# Shaping a minibinder against a Microbulbifer DUF4174 protein

A tryptophan on a strand is the landmark of this site on the DUF4174 domain-containing protein from Microbulbifer. The site also takes in a nearby helix, several loops and a hydrophobic N-terminal stretch.

Target sequence: MRKFIFFIMIIFTSHTLIAEEDTVNNLNGFQWKNRILLLNNPTKAPETMQSLLKLGPQFAERNLLWFVFTKGNIETNYPGKITSDFGTNIKEKFFKGDGEQVVLIGKDGGVKYRSVKYAPREIFRRIDSMPMRQQEAQDNSSP

Starting binder: SDAEFRRIYEEAKALQRRYDAGDGSPGEQDEIAFQILRDLIQLRKLYNRMPSSEKQRLLQELRREDPELIS

Modelled complex:
């Protein structure tokens, strides 16, 4: 039995993710604004998407957009729209083949971490060790 | 809009009931679960765009209508 009752409550506890709402066909416009998490064909896609929804405040705090590629679909916390060629453009640039993959892209647009499995605690640990993230945390704790 | 949120919210509840009932094959169950999660992602986007007064009003209404889902 899935616990989707807790999922519905999750939509009311999220913080607002700060992102522009332009229609995009690639990730270039996110540089210096957002970190990006790309997930290709997660083995347990429903559990992965549930985790992404539950961790909404943690993603928002880190300016972290996510994009999940499943067969024929792209799901995202990006509030704007994506074009029909967005998926092709991302897969060609960031994924190596069709297998399960996790790619973390820093605010500078560079790939910072790759894995074969979604592990959000490891992703947050890697982000939190970045100098730019450490500066953000200091700035947010000051008036 | 409120109307769009309400339509998707009712769709997600109906899908949740079908999922809980065990309708269909394992593959059909997976598809129902994916559709529920896509609806929840949509609902969060719509809710997050609402002004605070509209969010509070909506949440109060849903708590009255679905107290076991909204706490």
């Amino acid at each position: 039995m899935r616990k989707f009752i807790f999922f519905i409550m999750i939509i009311f506890t999220s913080h607002t993710l700060i992102a522009e709402e332009d229609t995009v066909n690639n990730l270039n416009g996110f540089q210096w604004k957002n970190r990006i998490l790309l997930l290709n064909n997660p083995t347990k896609a429903p559990e992965t998407m549930q985790s992404l929804l539950k961790l909404g405040p943690q993603f928002a705090e880190r300016n972290l957009l996510w994009f999940v590629f499943t067969k024929g679909n792209i799901e995202t916390n990006y509030p704007g729209k994506i074009t029909s060629d967005f998926g092709t453009n991302i897969k060609e640039k960031f994924f190596k083949g069709d297998g399960e993959q996790v790619v973390l892209i820093g605010k500078d647009g560079g790939v910072k971490y790759r894995s074969v499995k979604y592990a959000p605690r490891e992703i947050f640990r890697r982000i939190d060790s970045m100098p730019m993230r450490q500066q953000e945390a200091q700035d947010n704790s000051s008036p | 809009s409120d109307a769009e949120f309400r339509r998707i919210y009712e769709e997600a509840k109906a899908l949740q009931r079908r999922y809980d009932a065990g309708d269909g094959s394992p593959g059909e169950q997976d598809e129902i679960a994916f559709q529920i999660l896509r609806d929840l992602i949509q609902l969060r986007k719509l809710y997050n765009r609402m002004p605070s007064s509209e969010k509070q009003r909506l949440l109060q209404e849903l708590r009255r209508e679905d107290p076991e889902l909204i706490s």

The 71-residue binder has three helices, and the second supplies most of the interface. All structures and binding effects here come from computation, not measurement. Each trial makes swaps in the template, meaning the best binder so far, and is compared with it.

## Helix 2 and the binder's tail

### Trial 1

Problem: Where does swapping asparagine 48 to glycine land relative to the template?

Solution: On par, as predicted. On helix 2, Asn48 only grazes target Ser14 and His15, and glycine makes no lasting contact, so there seems little to lose. The template stays.

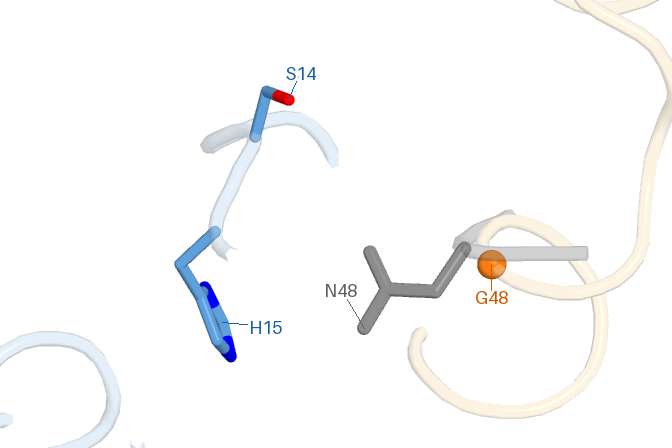
Asparagine 48 to glycine, with the old side chain gray, the new residue orange, and target Ser14 and His15 blue. Only one of the repeated predictions is pictured each time, with dashes for its possible hydrogen bonds; only those that persist from model to model count as bonds in the text.

### Trial 2

Problem: What does arginine 38 to leucine do to binding?

Solution: Predicted binding becomes much weaker. Arg38, on helix 2, rests against target Glu75, whereas the variant cannot be placed reliably. An acidic neighbor plausibly suits a positive side chain better than a greasy one. Arginine stays.

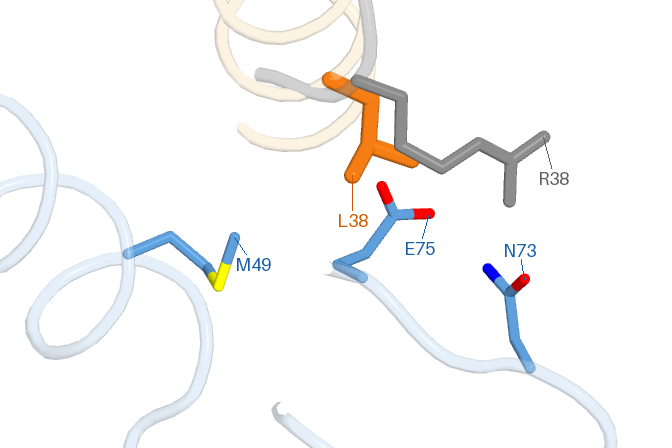
Arginine 38 to leucine, with target Met49, Asn73 and Glu75.

### Trial 3

Problem: Plainly, does leucine 69 to phenylalanine help or harm?

Solution: Neither, in the prediction. This tail residue trades target Ile5 for Ile8, one hydrophobic partner for another, while binder Tyr19 leaves target Arg2. The swap is set aside.

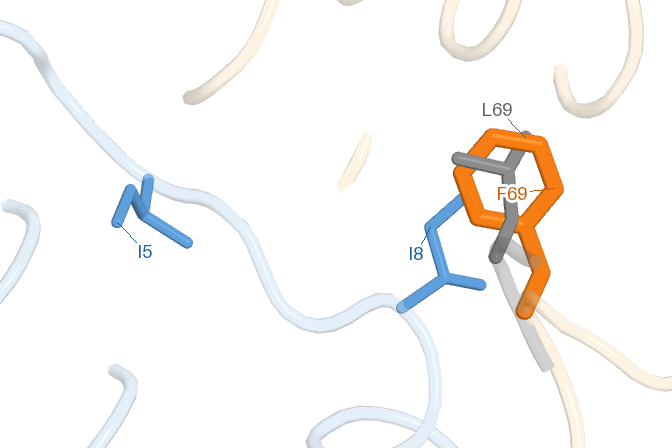
Leucine 69 to phenylalanine, with target Ile5 and Ile8.

### Trial 4

Problem: Isoleucine 70 to valine leaves binding about equal to the template's. True or false?

Solution: True, as modelled. Both branched side chains reach target Phe12 from the tail. Binder Tyr19 and Arg44 lose their respective contacts with target Arg2 and Ile11 at no evident cost. The template stands.

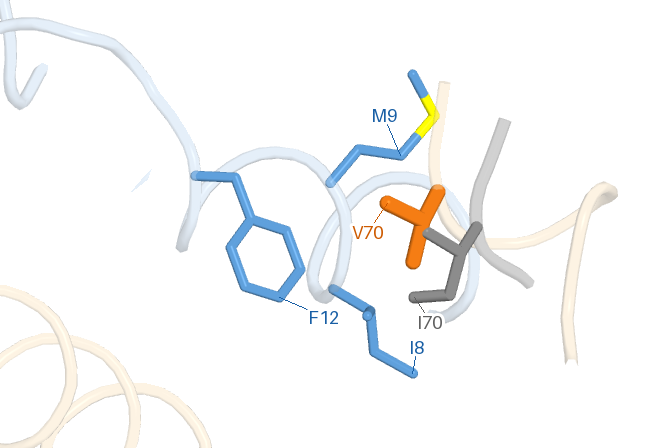
Isoleucine 70 to valine, with target Ile8, Met9 and Phe12.

## Around target Phe12 and along helix 2

### Trial 5

Problem: Does lysine 45 to arginine, with leucine 62 to histidine, help or hurt?

Solution: It hurts predicted binding. Lys45 hydrogen-bonds to the target backbone at Thr76 and Tyr78 and touches Asn77; arginine keeps only the Tyr78 bond. On helix 3, His62 still meets target Phe12 but is more polar than leucine. Either swap could be responsible, and neither is kept.

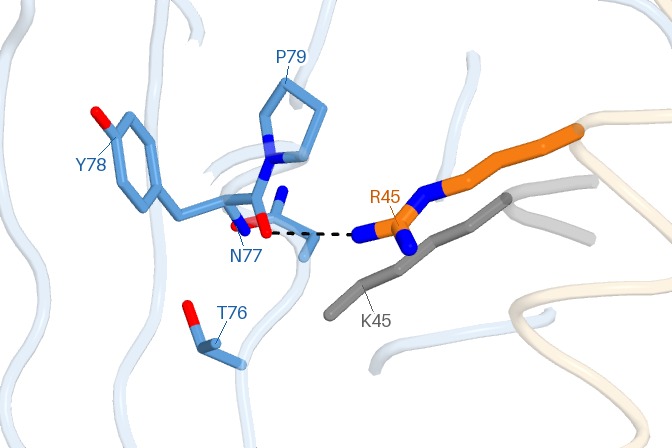
Lysine 45 to arginine, with target Thr76, Asn77 and Tyr78.

### Trial 6

Problem: Where does leucine 37 to glycine, with tyrosine 47 to alanine, land?

Solution: Far below the template in predicted binding. Leu37 nestles among target Phe4, Pro46, Met49 and Gln50, while binder Tyr47 meets target Phe12. Trimming both leaves no dependable bound arrangement, perhaps because hydrophobic surface is lost and glycine loosens helix 2. Both swaps are dropped.

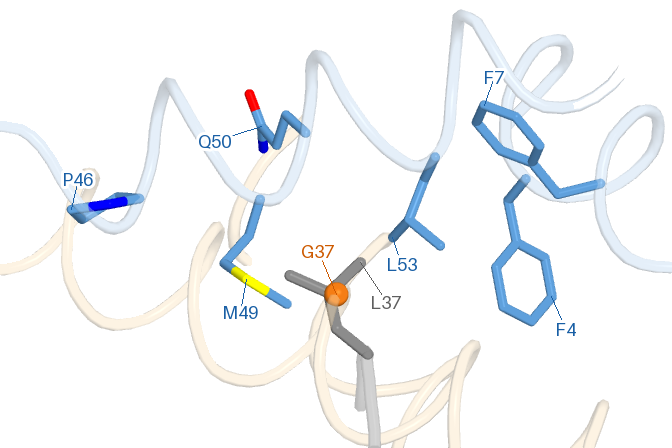
Leucine 37 to glycine, with target Phe4, Pro46, Met49 and Gln50.

### Trial 7

Problem: What follows from tyrosine 47 to alanine with isoleucine 70 to tyrosine?

Solution: Predicted binding is about unchanged. Both positions leave target Phe12: Ala47 skims target Ile11, and Tyr70 lies against target Ile8 and Met9. This points to losing Leu37 as the main trouble in trial 6, although Tyr70 could be compensating here. The template stays.

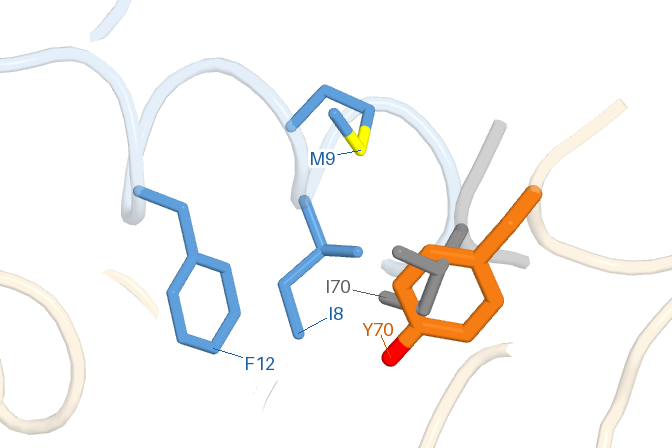
Isoleucine 70 to tyrosine, with target Ile8, Met9 and Phe12.

### Trial 8

Problem: Put simply, does phenylalanine 5 to tyrosine, with arginine 49 to valine, help or harm?

Solution: It greatly harms predicted binding. Phe5, on helix 1, contacts target Phe12, while binder Arg49 forms a salt bridge with target Glu21 and a hydrogen bond to the backbone of target Pro79. Valine's side chain can do neither, but the variant has no trustworthy placement, so blame cannot be divided. Neither swap is kept.

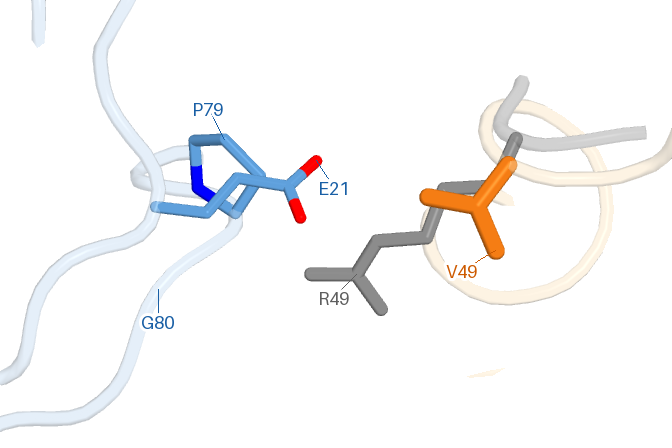
Arginine 49 to valine, with target Glu21, Pro79 and Gly80.

## The two ends of helix 2

### Trial 9

Problem: Aspartate 30 to tyrosine leaves binding about equal. True or false?

Solution: False; the variant is predicted to bind better. Asp30 has no regular partner, whereas tyrosine reaches target Pro46, as binder Ala33 now does too. Aromatic rings sit well against proline, which may explain the gain. This becomes the template.

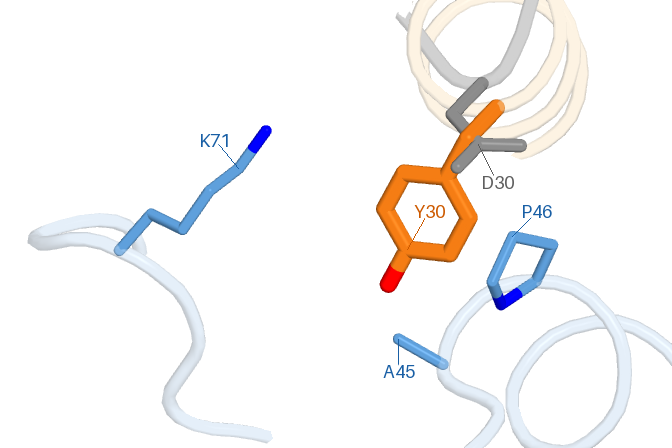
Aspartate 30 to tyrosine, with target Ala45, Pro46 and Lys71.

### Trial 10

Problem: Does arginine 49 to methionine help or hurt?

Solution: It hurts computed binding. The salt bridge to target Glu21 disappears and methionine finds no stable partner. Contacts gained elsewhere with target Phe4 and Ile8 do not compensate, suggesting that charge matters here. Arginine stays.

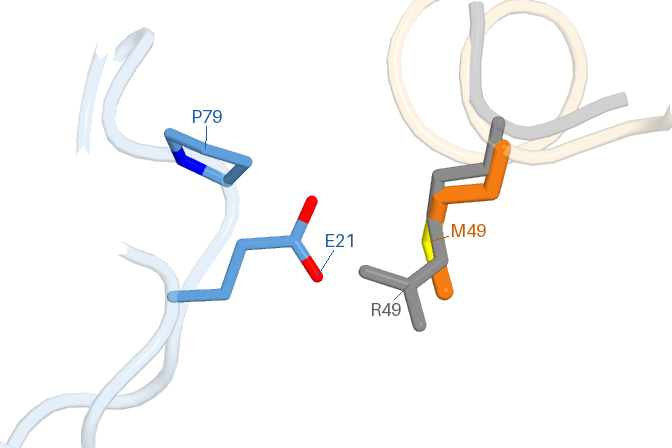
Arginine 49 to methionine, with target Glu21 and Pro79.

### Trial 11

Problem: Where does phenylalanine 5 to leucine, with arginine 44 to phenylalanine, land?

Solution: Far below the template, by prediction. Leu5 loses target Phe12, and binder Phe44 keeps target Ile11 but loses Leu53. Helix 1 gains contacts near the target's N-terminus, so the binder may be shifting. Neither swap is isolated, and both are dropped.

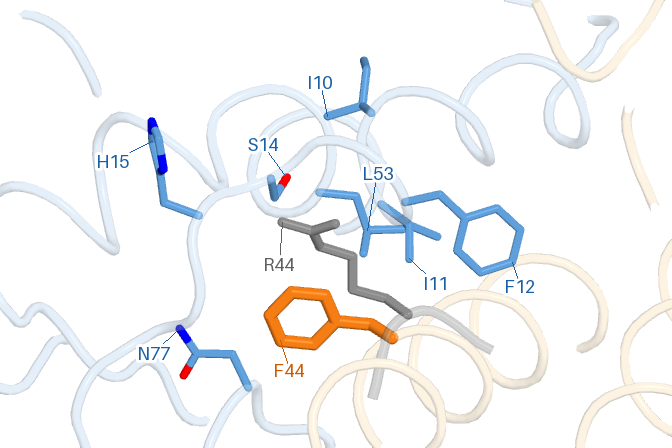
Arginine 44 to phenylalanine, with target Ile11, Phe12 and Leu53.

### Trial 12

Problem: What does phenylalanine 34 to tyrosine, with leucine 69 to phenylalanine, do to binding?

Solution: Predicted binding becomes stronger. Tyr34 keeps the ring's contacts with target Ala45, Met49 and Thr70 and adds hydrogen bonds to Thr70 and Asn73. Binder position 69 only brushes target Ile8 and Met9 either way, and its swap is neutral in trial 3, so the new hydroxyl probably explains the gain. Both swaps enter the template.

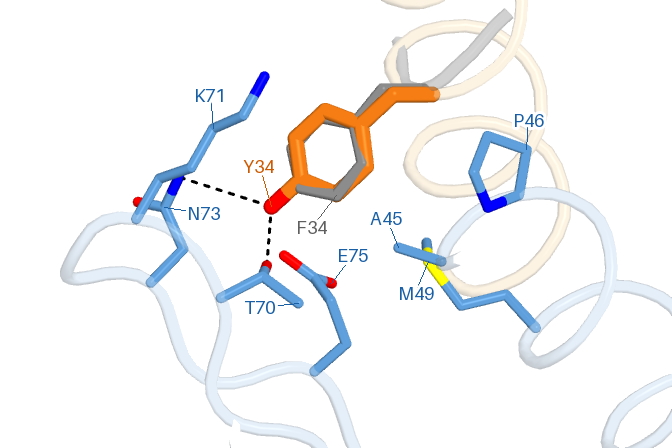
Phenylalanine 34 to tyrosine, with target Ala45, Met49, Thr70 and Asn73.

### Trial 13

Problem: In plain terms, does tyrosine 30 to lysine help or harm?

Solution: It harms modelled binding. In this template, Tyr30 covers target Pro46 and hydrogen-bonds to the backbone of target Ala45. Lysine loses the bond and hardly reaches the proline, which likely loosens this end of the helix. Tyrosine stays.

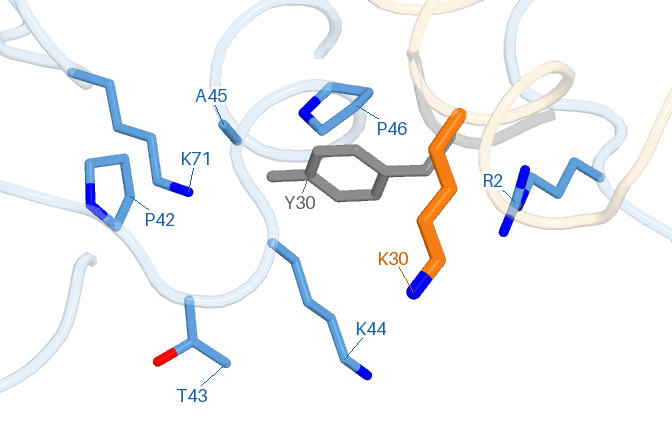
Tyrosine 30 to lysine, with target Lys44, Ala45, Pro46 and Lys71.

### Trial 14

Problem: Tyrosine 30 to glutamate leaves binding about equal. True or false?

Solution: True, as computed. Glutamate loses the bond to target Ala45 but stays against Pro46, while binder Tyr34 trades its hydrogen bond to target Thr70 for one to Glu75. Reaching the proline may be what separates tyrosine and glutamate from aspartate and lysine. The template keeps Tyr30.

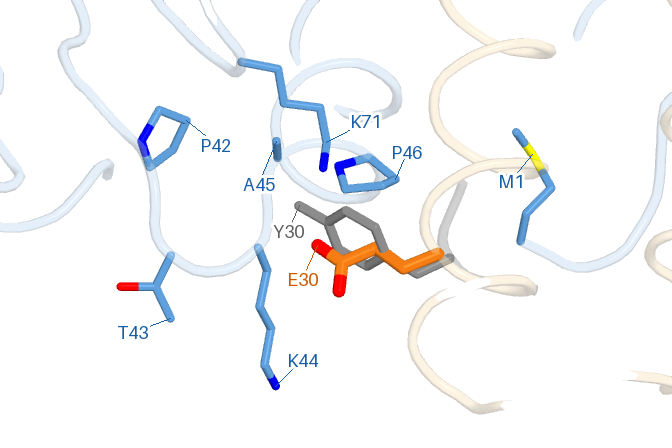
Tyrosine 30 to glutamate, with target Ala45, Pro46 and Lys71.

## The face of helix 2 and neighboring helix 3

### Trial 15

Problem: Does isoleucine 41 to leucine, with arginine 44 to glutamate, help or hurt?

Solution: It hurts predicted binding badly. Leu41 keeps the target's landmark Trp66 but exchanges Met49 and Glu75 for Leu53. Binder Glu44 hydrogen-bonds to target His15 but loses arginine's bonds to the target backbone at Ile10 and Ile11. Altered shape, reversed charge or both may be responsible. Neither swap is kept.

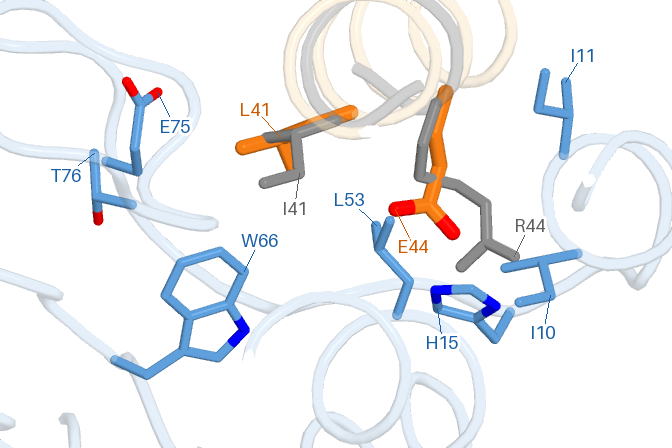
Arginine 44 to glutamate and isoleucine 41 to leucine, with target Ile10, His15, Leu53 and Trp66.

### Trial 16

Problem: Where does arginine 44 to valine land?

Solution: On par with the template, by prediction. Valine leans on target Ile10, giving up the backbone bonds and the contacts with target Ile11, His15 and Leu53. Losing arginine therefore seems insufficient to explain trials 11 and 15; the particular replacements or their companion swaps are likelier causes. The template stands.

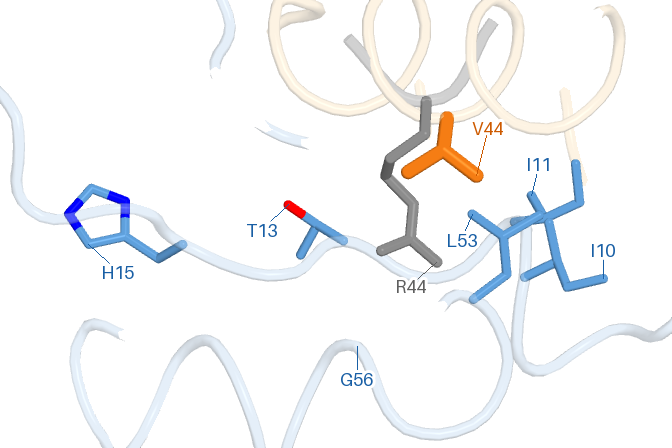
Arginine 44 to valine, with target Ile10, Ile11, His15 and Leu53.

### Trial 17

Problem: What follows from tyrosine 34 to glutamine with isoleucine 36 to phenylalanine?

Solution: Predicted binding becomes weaker. Gln34 touches target Ala45, Pro46 and Met49 but lacks the bonds to Thr70 and Asn73, and binder Arg38 loses its salt bridge to target Glu75. Binder Phe36 keeps target Phe6 and adds Ile8. The lost bonds cast suspicion on position 34, without isolating it. Both swaps are dropped.

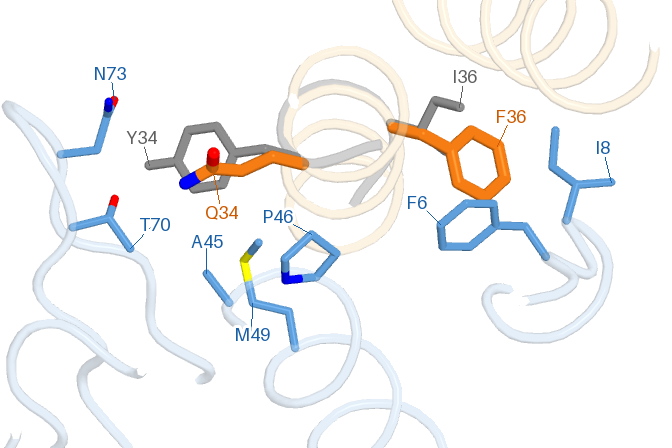
Tyrosine 34 to glutamine and isoleucine 36 to phenylalanine, with target Phe6, Ile8, Thr70 and Asn73.

### Trial 18

Problem: Plainly, does arginine 63 to lysine help or harm?

Solution: Neither, in the prediction. This helix 3 position stays positive and has no persistent target contact with either side chain. The template is unchanged.

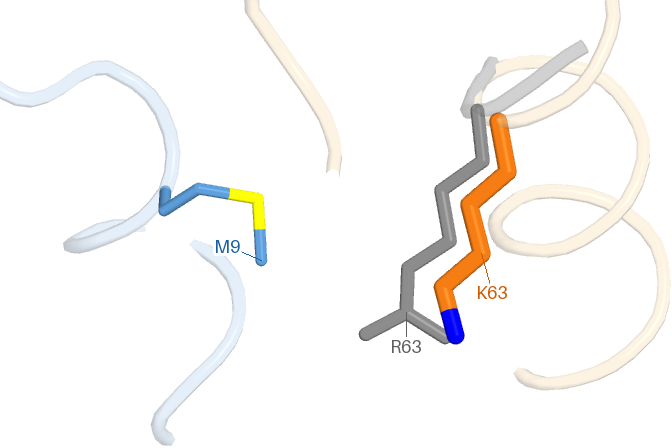
Arginine 63 to lysine, with target Met9.

## The whole interface

The best design comes from trial 12 and carries aspartate 30 to tyrosine, phenylalanine 34 to tyrosine and leucine 69 to phenylalanine. It is predicted to bind far better than the start, with a confidently modelled interface.

Final binder: SDAEFRRIYEEAKALQRRYDAGDGSPGEQYEIAYQILRDLIQLRKLYNRMPSSEKQRLLQELRREDPEFIS

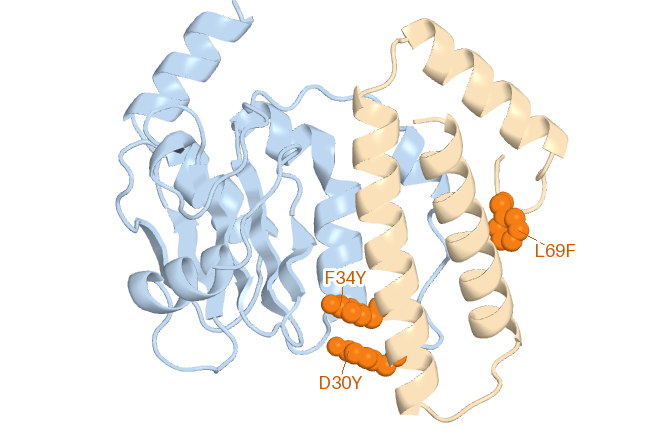
The final complex, with the target pale blue, the binder pale orange and the changed side chains as orange spheres.

The predictions favor a binder anchored by helix 2. Position 30 does best with a side chain that reaches target Pro46, either tyrosine or glutamate. Position 34 appears to want tyrosine, with its ring against target Ala45 and Met49 and its hydroxyl near Thr70 and Asn73. Arginines at 38 and 49 suit target Glu75 and Glu21.

Paired swaps suggest, less firmly, keeping hydrophobic Leu37 and Ile41 against target Met49 and Trp66, Lys45 for its backbone hydrogen bonds, and Phe5 against target Phe12. Binder positions 48, 63, 69 and 70 tolerate the swaps tried, and 44 accepts valine.

The predictions argue against hydrophobic replacements at 38 or 49 and against aspartate or lysine at 30. Glycine at 37, glutamine at 34, and phenylalanine or glutamate at 44 also warrant caution, though each appears only alongside another swap.